Stepwise Edits to an Antibody Fv Against Acyl Carrier Protein

The target is acyl carrier protein from Campylobacter; the sequence shown may be one domain of it. The binder is an antibody Fv made of a VH and a VL chain, each numbered sequentially from its first residue.

Target sequence: MEEIRAIFKQIGKDEIDEFYEDLVFGGFIDSLDIINLVNAIENKFEIEIDLEDITPENFYSFQTIRELICKSQKK

Starting design: VH: EVQLLESGGGLVQPGGSLRLSCAASGFTFSSYAMAWVRQAPGKGLEWVSLLSGDGGNSYYADSVKGRFTISRDNSKNTLFLQMNRLRVEDTAVYFCVRAKFGKYYILDLWGRGTLVTVSS VL: DIQMTQSPSTLSASVGDRVTMTCRASQTVFLALAWYQQKPGKAPKLLIYQASKLQSGIPSRFSGSGSGTEFTLTISSLQPDDVATYYCQQSFIHFTFGLGTKVEIK

Computed backbone of the complex, before any changes:
């Protein structure tokens, strides 16, 4: 969770923490924020996130983002 | 058979209130988010509100926020829209819509709609 | 809000023609795009979800393509039953519909 909180801080979204839900559909982050998150995640974890995985479901919360990172790592 | 049936539409004066109901049948109602989408006469579609399956998360279009309240009774398979402080621009056919959640919300089942007319 | 722009607003074609209409989003919606058909006096009907996936029960002459900000609905061979207004709708952040493309037979 601390790694994901740091990424949100990096993209200028310090107000968002692990207790927020429905980040995308709820409008807490927009499409530009998602592009910035994906870039930061891909750089930090040295992974590639597939286009079909960039979804409101996968970016629902810090927990689902962590699950997406695990899925995208080659394990 | 899977159905959504809206009711509660009618003629109301500006500033008035109406409560729309939507009876769902043929599917596990509590497993789905539900939405209201409206269409003014001769115009396009406008999303109004969405409510999660358990009723815990609600969302509203800016045009209705603070005036409309979405709710549901899962024991009665019924969705509601309480509309307060109605305006002439709220005149529309209101559709009850099932929102299947997956990667995205998918609006896969629509009722036939109920007409709300706001006129003096 | 994500704005959805459809073009053309009206499209006239002959039976059997290949018909193409477009939908543009003001910011990327990735693959979160659906298409609906609506006939006068009727509720909209879902045709395509996730940009390109055909809904169960929809004829295979309907297809969708695109991602990001540009999307296309194609009817490979226009039938009289396809006279309707077609709406695109994004579902990434809330829901926003386009203003529609009305399809007519010449």
């Amino acid at each position: 969770m601390e790694e994901i909180r740091a990424i949100f801080k990096q993209i200028g979204k310090d107000e968002i923490d692990e207790f927020y839900e429905d980040l995308v559909f709820g409008g807490f982050i927009d499409s530009l924020d998602i592009i910035n998150l994906v870039n930061a995640i891909e750089n930090k974890f040295e992974i590639e996130i597939d286009l079909e995985d960039i979804t409101p479901e996968n970016f629902y919360s810090f927990q689902t983002i962590r699950e997406l990172i695990c899925k995208s790592q080659k394990k | 058979e899977v159905q959504l049936l809206e009711s509660g539409g009618g003629l109301v004066q500006p500033g008035g209130s109406l409560r729309l109901s939507c009876a769902a049948s043929g599917f596990t109602f509590s497993s789905y988010a539900m939405a209201w989408v409206r269409q003014a006469p001769g115009k396009g579609l406008e999303w109004v509100s969405l409510l999660s399956g358990d009723g815990g998360n609600s969302y509203y279009a800016d045009s209705v926020k603070g005036r409309f309240t979405i709710s549901r009774d899962n024991s009665k398979n019924t969705l509601f829209l309480q509309m307060n402080r109605l305006r002439v621009e709220d005149t529309a056919v209101y559709f009850c819509v099932r929102a299947k959640f997956g990667k995205y919300y998918i609006l896969d089942l629509w009722g036939r709609g109920t007409l709300v007319t706001v006129s003096s | 809000d994500i704005q959805m722009t459809q073009s053309p607003s009206t499209l006239s074609a002959s039976v059997g023609d290949r018909v193409t209409m477009t939908c543009r989003a003001s910011q990327t919606v990735f693959l979160a795009l659906a298409w609906y058909q609506q006939k006068p006096g009727k509720a909209p009907k879902l045709l395509i979800y996730q940009a390109s996936k055909l809904q169960s029960g929809i004829p295979s002459r309907f297809s969708g393509s695109g991602s990001g900000t540009e999307f296309t609905l194609t009817i490979s061979s226009l039938q009289p039953d396809d006279v309707a207004t077609y709406y695109c709708q994004q579902s990434f952040i809330h829901f926003t519909f386009g203003l529609g493309t009305k399809v007519e037979i010449k």

Every structure and every outcome described here is a computer prediction, not a laboratory measurement.

The first step makes two edits to the starting design, VL Gln27Leu and VL Phe30Leu, and the pair is predicted to be harmful by a wide margin. Both positions lie in CDR-L1. In the starting model, Gln27 hydrogen-bonds to target Ser31, while the ring of Phe30 rests against target Ile34, Leu51 and Ile54. With both leucines in place, the model no longer gives a trustworthy placement on the target, so there are no new contacts to compare. The pair gives up a polar partner for Ser31 and an aromatic ring, and this step cannot say which loss matters. The starting design remains the running best.

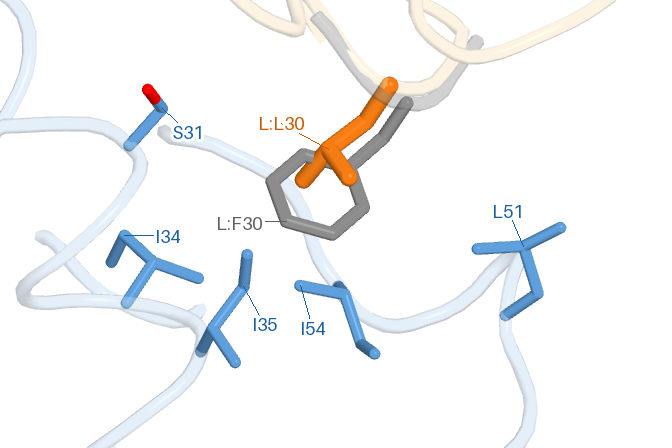
Close-up of VL Phe30Leu, with the old side chain in gray, the new one in orange, and target residues Ser31, Ile34, Ile35, Leu51 and Ile54 in blue. Throughout, dashed lines are the polar contacts of just the one model drawn; only those that persist from model to model count as bonds in the text.

The second step tries VL Phe92Asp, which comes out far behind in the prediction. Phe92, in CDR-L3, sits against target Val24, Ile34, Thr55 and Pro56, a mostly nonpolar patch. The aspartate version has no reliable modelled pose. A likely reason is that a small, negatively charged side chain is poorly suited to a place where a large nonpolar ring was buried against the target. Phe92 is kept.

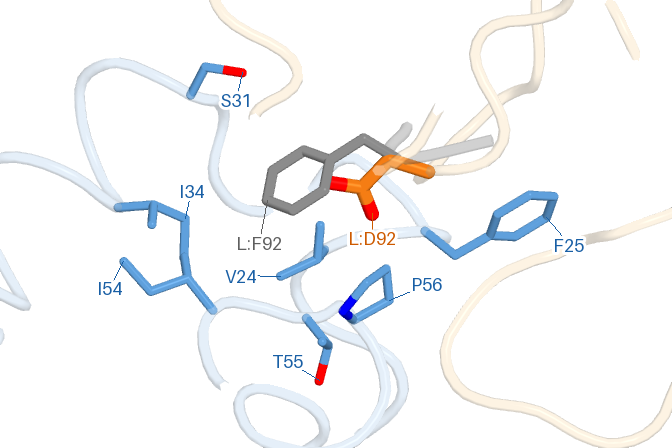
Close-up of VL Phe92Asp, laid onto the earlier design's pose, with target residues Val24, Phe25, Ser31, Ile34, Ile54, Thr55 and Pro56.

Next comes VH Gly102Arg, in CDR-H3. This edit is predicted to be helpful, and it is carried forward in the running best. The direct contacts say little about why: both the old glycine and the new arginine are only marginally in touch with target Glu57. Nearby, VH Phe101 gains contacts with target Pro56 and Tyr60, and VH Trp47 gains one with target Phe25, while a few VL contacts disappear. Arginine's positive charge may be favorable near the negative Glu57, but the model shows no firm pairing between them.

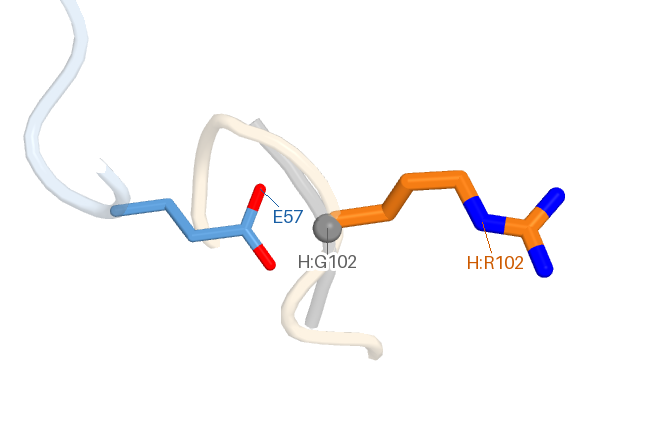
Close-up of VH Gly102Arg, with target residue Glu57.

The fourth step applies VL Phe30Leu by itself, now on the design carrying Arg102. It is predicted to be harmful, again by a wide margin. Phe30 contacts target Ile34, Leu51 and Ile54, and with leucine the model again loses a dependable pose. Since leucine is also nonpolar, the loss probably reflects the smaller side chain and the missing ring. The result shows that this edit is damaging without any help from Gln27Leu, whose own effect remains unknown. The running best keeps Phe30.

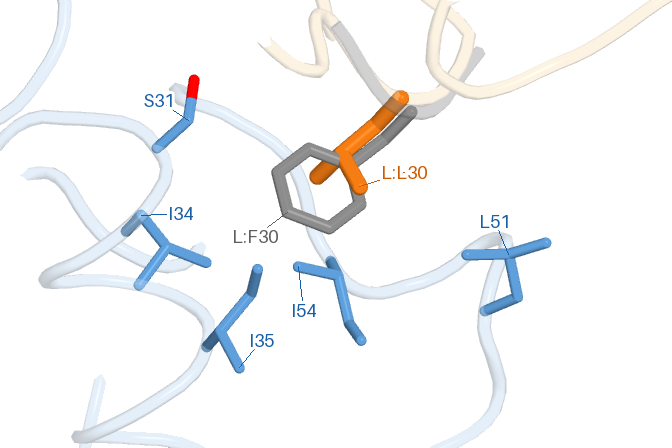
Close-up of VL Phe30Leu, with target residues Ser31, Ile34, Ile35, Leu51 and Ile54.

VL Phe95Asn is the fifth edit, and it falls far behind the running best in the prediction. Phe95 is in CDR-L3 and lies against target Phe25. The asparagine still touches Phe25 in the model, and VL His94 even gains a backbone-to-backbone hydrogen bond with that residue, so the list of contacts does not account for the size of the drop. One plausible reason is that asparagine has no aromatic ring to set against that of Phe25. Phe95 stays.

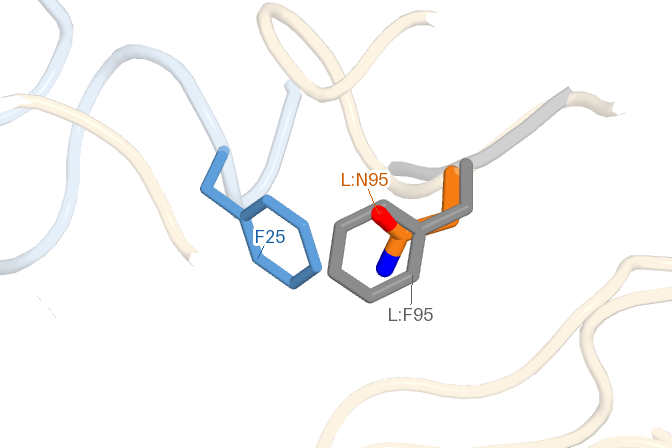
Close-up of VL Phe95Asn, with target residue Phe25.

The sixth step is VH Asn57Arg, in CDR-H2, and it comes out ahead in the prediction. It joins Gly102Arg in the running best. The asparagine had only slight contact with target Glu21 and Tyr60. The arginine lies against target Asp22 and Tyr60 and hydrogen-bonds to Tyr60. Elsewhere, VH Lys103 forms a salt bridge with target Glu52, and the side chain of VH Tyr104 hydrogen-bonds to the backbone of target Ile54, although some smaller packing contacts are lost. A long, positively charged side chain plausibly suits this acidic stretch of the target better than a short neutral one.

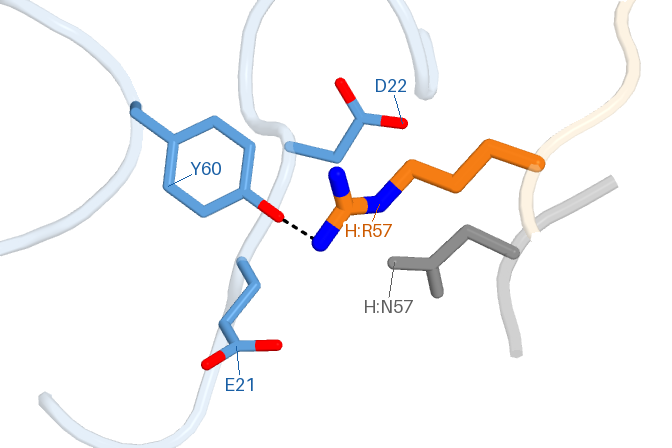
Close-up of VH Asn57Arg, with target residues Glu21, Asp22 and Tyr60.

In the seventh step, VL Leu31Tyr is predicted to be harmful. Leu31, in CDR-L1, lies against target Leu51 and Glu52, and the tyrosine touches the same two residues. What changes is further away: the Lys103 salt bridge with Glu52 and the Tyr104 hydrogen bond to Ile54 both vanish from the model. The bulkier side chain may disturb the fit around it, though the local contacts alone do not prove this. The running best retains Leu31.

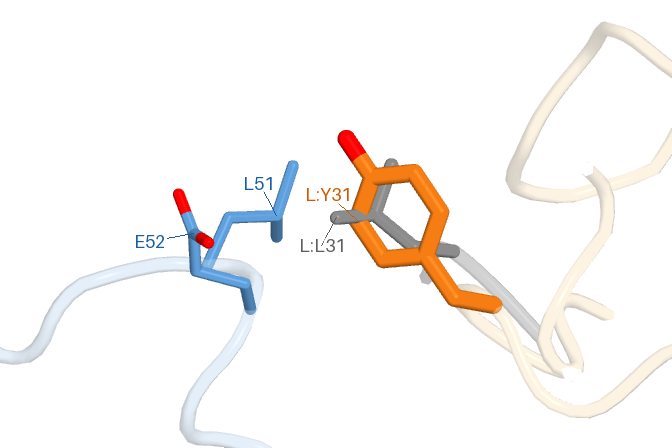
Close-up of VL Leu31Tyr, with target residues Leu51 and Glu52.

VL Phe95Ile returns to the position facing target Phe25, and the prediction puts it far behind. The isoleucine, like the phenylalanine before it, still contacts Phe25. Around it, VH Leu50 loses its contact with Phe25, and VL Phe30 and Phe92 each lose one of theirs, while VL Gln27 gains contacts with target Ser31. Because isoleucine is nonpolar, greasiness alone does not seem to be enough here; the absence of an aromatic ring is what it shares with the earlier asparagine. Phe95 is kept once more.

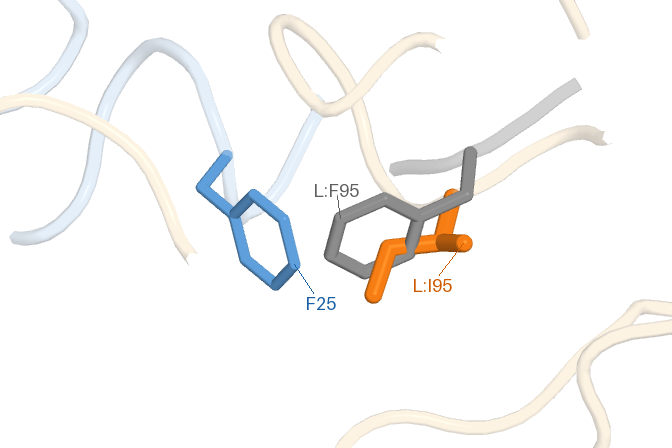
Close-up of VL Phe95Ile, with target residue Phe25.

The ninth edit, VH Tyr104Trp, comes out behind in the prediction. Tyr104, in CDR-H3, lies against target Thr55 and Pro56 and also hydrogen-bonds through its side chain to the backbone of Ile54. Tryptophan keeps the first two contacts but not the hydrogen bond. A larger ring therefore appears not to make up for the lost polar contact. Tyr104 remains in the running best.

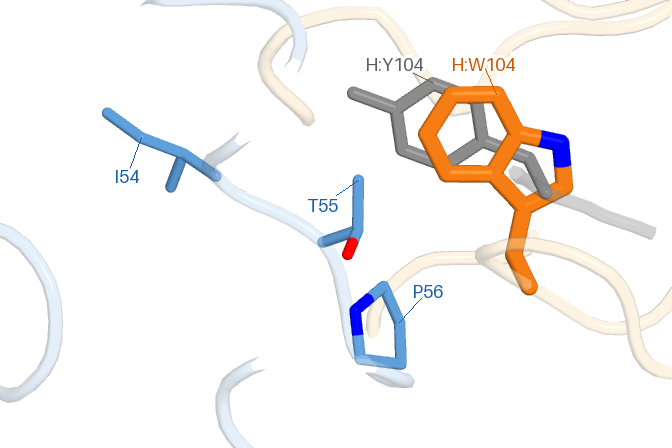
Close-up of VH Tyr104Trp, with target residues Ile54, Thr55 and Pro56.

VL Ser91Thr, a small change in CDR-L3, is the tenth step, and it is predicted to be harmful. Ser91 is only at the fringe of target Phe25 and Pro56, and the threonine grazes Pro56 alone. The more notable change is at a distance, where VH Tyr104 again loses its hydrogen bond to the backbone of Ile54, even as VH Trp47, Tyr59 and Phe101 pick up contacts. The extra methyl group may shift the loop slightly, but the direct contacts do not settle the matter. Ser91 stays.

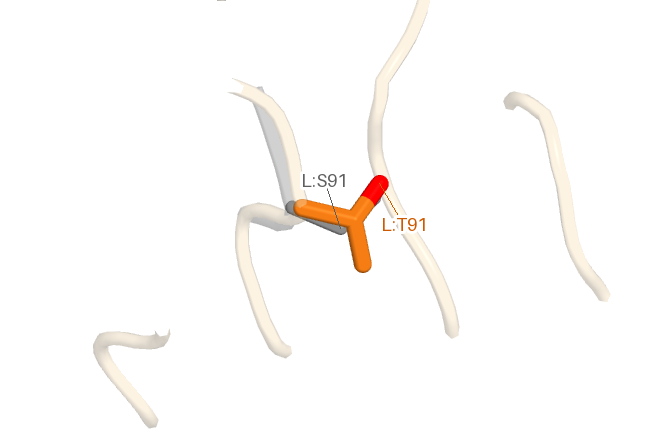
Close-up of VL Ser91Thr, where no target residue is close enough to be drawn.

The eleventh step makes two neighboring edits in CDR-L3, VL Ile93Ser and VL His94Leu. Together they are predicted to be helpful, and both enter the running best. Ile93 had been against target Val24, and the serine has no lasting contact with the target. His94 had touched Phe25 and hydrogen-bonded to its backbone; Leu94 keeps only the nonpolar contact. Meanwhile VH Lys103 exchanges its salt bridge with Glu52 for one with target Asp53, still touching Glu52, but it also comes near the like-charged Lys71. The lost contacts do not explain the gain, and the step does not show which edit is responsible.

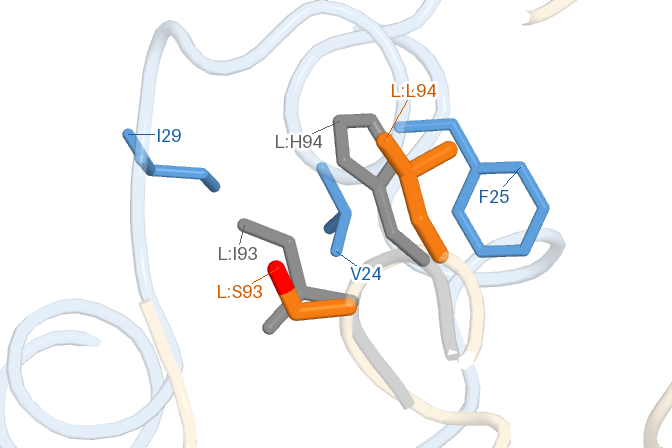
Close-up of VL Ile93Ser and VL His94Leu, with target residues Val24, Phe25 and Ile29.

VH Phe101Tyr, in CDR-H3, is predicted to be harmless, coming out about level with the running best. Phe101 lies against target Glu57, and so does the tyrosine. The two side chains share an aromatic ring and differ by one hydroxyl group, which seems to add little here. With no clear gain, the edit is not carried forward.

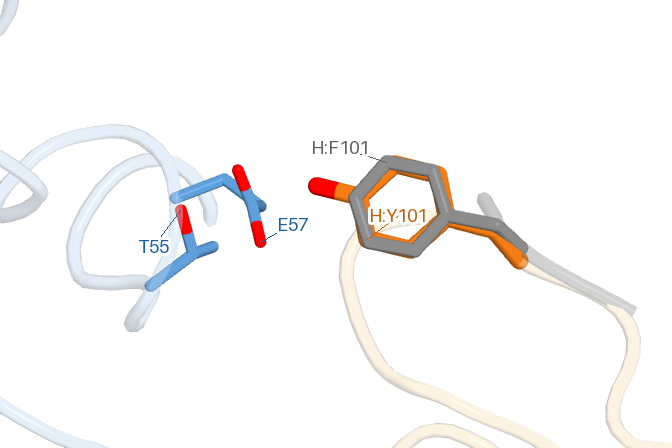
Close-up of VH Phe101Tyr, with target residues Thr55 and Glu57.

The thirteenth step joins VH Arg57Tyr with VL Phe95Tyr, and the prediction places the pair far behind. In the running best, Arg57 now forms a salt bridge with target Glu57 and lies against Tyr60. Tyr57 has neither contact, hydrogen-bonding to target Glu21 instead. At the other position, Tyr95 still touches Phe25. VH Lys103 also loses its salt bridge with Asp53. Losing the positive charge at position 57 is a likely contributor, but the effect of Phe95Tyr cannot be separated from it. Neither edit is kept.

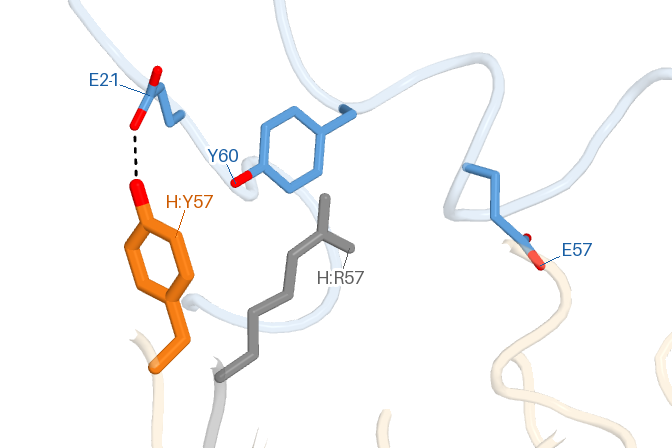
Close-up of VH Arg57Tyr, with target residues Glu21, Glu57 and Tyr60.

VH Tyr104Lys comes next and is predicted to be strongly harmful. The tyrosine's contacts with Thr55 and Pro56 and its hydrogen bond to the backbone of Ile54 all disappear, leaving the lysine with only a faint contact with target Glu57. VH Phe101 and Lys103 lose contacts as well. Positive charge near an acidic residue evidently does not replace the tyrosine's ring and hydrogen bond in this model. The running best is unchanged.

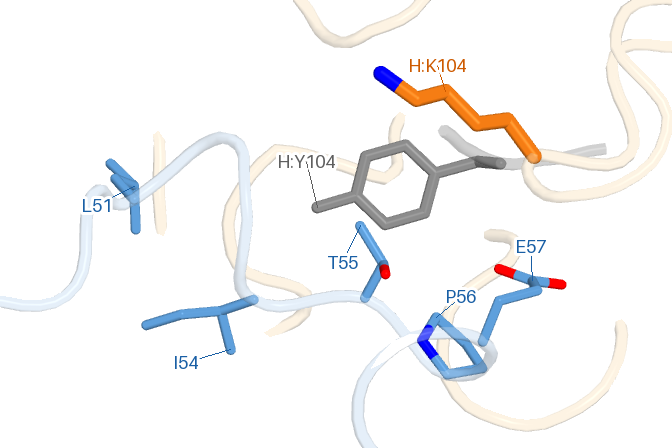
Close-up of VH Tyr104Lys, with target residues Leu51, Ile54, Thr55, Pro56 and Glu57.

With VH Tyr59Arg, in CDR-H2, the design comes out behind in the prediction. Tyr59 hydrogen-bonds to target Asp22 and also lies against Phe25. The arginine forms a salt bridge with Asp22 but loses Phe25. The new charge pairing probably does not compensate for the missing aromatic contact. Tyr59 is retained.

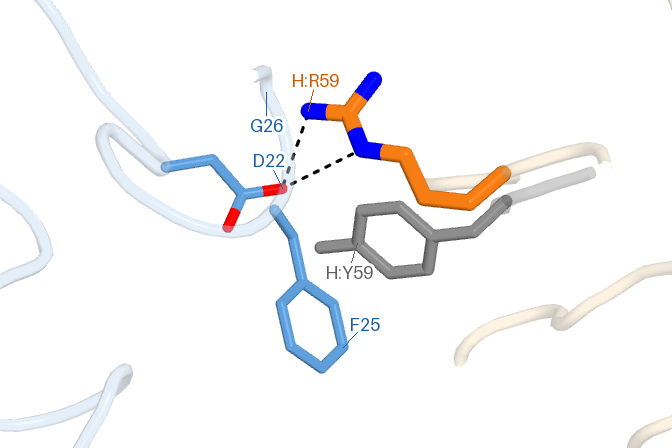
Close-up of VH Tyr59Arg, with target residues Asp22, Phe25 and Gly26.

VL Leu31Glu is predicted to be harmful, and by a wide margin. Leu31 touches target Leu51 and Glu52, whereas the glutamate has no stable contact with the target. VH Lys103 also gives up its salt bridge with Asp53, although it gains a hydrogen bond to the backbone of Glu52. A negative side chain placed near the negative Glu52 is likely to be repelled, and it cannot offer Leu51 the nonpolar surface that leucine did. Leu31 stays in the running best.

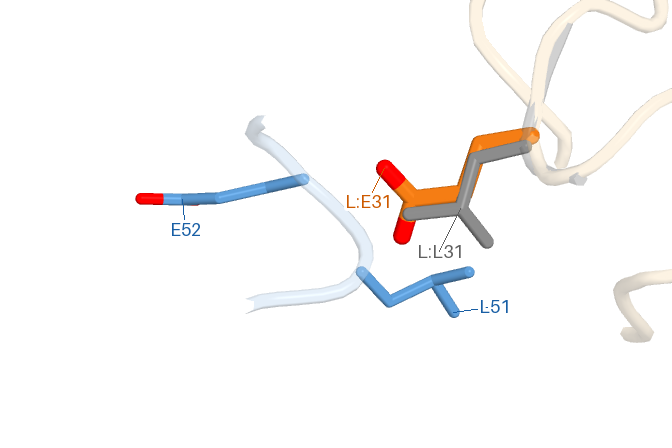
Close-up of VL Leu31Glu, with target residues Leu51 and Glu52.

The seventeenth step repeats VL Phe92Asp, this time on the improved design, and again it falls far behind in the prediction. Phe92 now reaches target Val24, Ser31, Ile34, Ile54, Thr55 and Pro56, more than it did at the start. The aspartate once more leaves the model without a convincing pose. The earlier inference still fits: a charged, short side chain is a poor substitute for a ring in this largely nonpolar site.

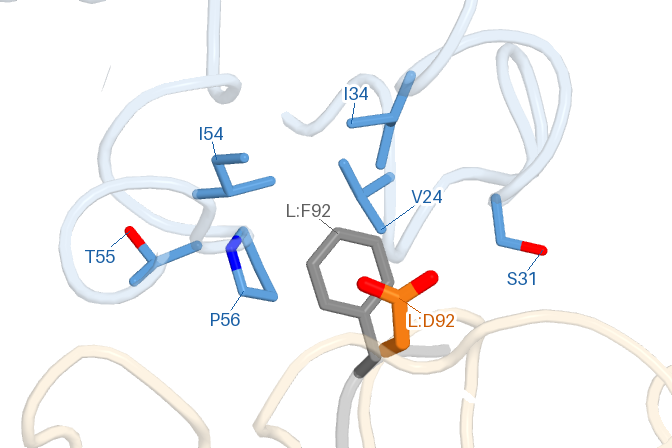
Close-up of VL Phe92Asp, with target residues Val24, Ser31, Ile34, Ile54, Thr55 and Pro56.

The overall best is therefore the design reached at the eleventh step, carrying VH Asn57Arg, VH Gly102Arg, VL Ile93Ser and VL His94Leu. It is predicted to be far better than the starting design, with a confidently modelled interface.

Final design: VH: EVQLLESGGGLVQPGGSLRLSCAASGFTFSSYAMAWVRQAPGKGLEWVSLLSGDGGRSYYADSVKGRFTISRDNSKNTLFLQMNRLRVEDTAVYFCVRAKFRKYYILDLWGRGTLVTVSS VL: DIQMTQSPSTLSASVGDRVTMTCRASQTVFLALAWYQQKPGKAPKLLIYQASKLQSGIPSRFSGSGSGTEFTLTISSLQPDDVATYYCQQSFSLFTFGLGTKVEIK

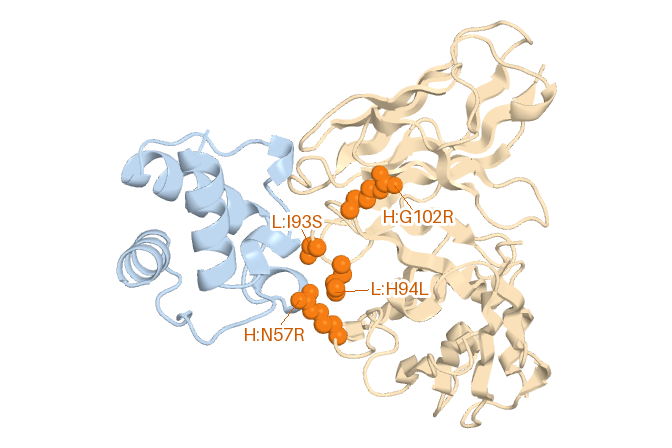
The whole final complex, with the target in pale blue, the binder in pale orange, and the side chains that differ from the start as orange spheres.

Taken together, the predictions favor a binder that offers this target aromatic rings at its nonpolar patch and positive charge at its acidic edge. On VL, Phe30 and Phe92 cover the patch around target Ile34, Ile54 and Pro56. Leucine at position 30 and aspartate at position 92 are both predicted to be very costly, so large aromatic side chains are the safer choice. Phe95 faces target Phe25, where neither asparagine nor isoleucine serves; tyrosine was tried only alongside another edit, so its own effect is open. Position 31 favors a modest nonpolar side chain: tyrosine is predicted to be worse, and glutamate much worse.

On VH, Tyr104 appears to need both its ring and its hydrogen bond to the backbone of Ile54, since tryptophan and lysine each lose that bond and fall behind. Tyr59 is favored for touching Phe25 as well as Asp22, which arginine does not do. Position 101 accepts phenylalanine or tyrosine about equally. Arginine is favored at position 57, near target Asp22, Glu57 and Tyr60, and also at position 102, though the contacts explain the latter less well. Lys103 adds a salt bridge to the acidic side, but it was never varied.

The things to avoid are negative charge on the VL surface facing the target, loss of the rings at VL positions 30, 92 and 95, and the assumption that positive charge helps everywhere, since it is predicted to hurt at VH positions 59 and 104. Small changes at the margin also deserve care, as VL Ser91Thr shows. Serine at VL position 93 and leucine at 94 are favored as a pair, with their separate contributions unresolved.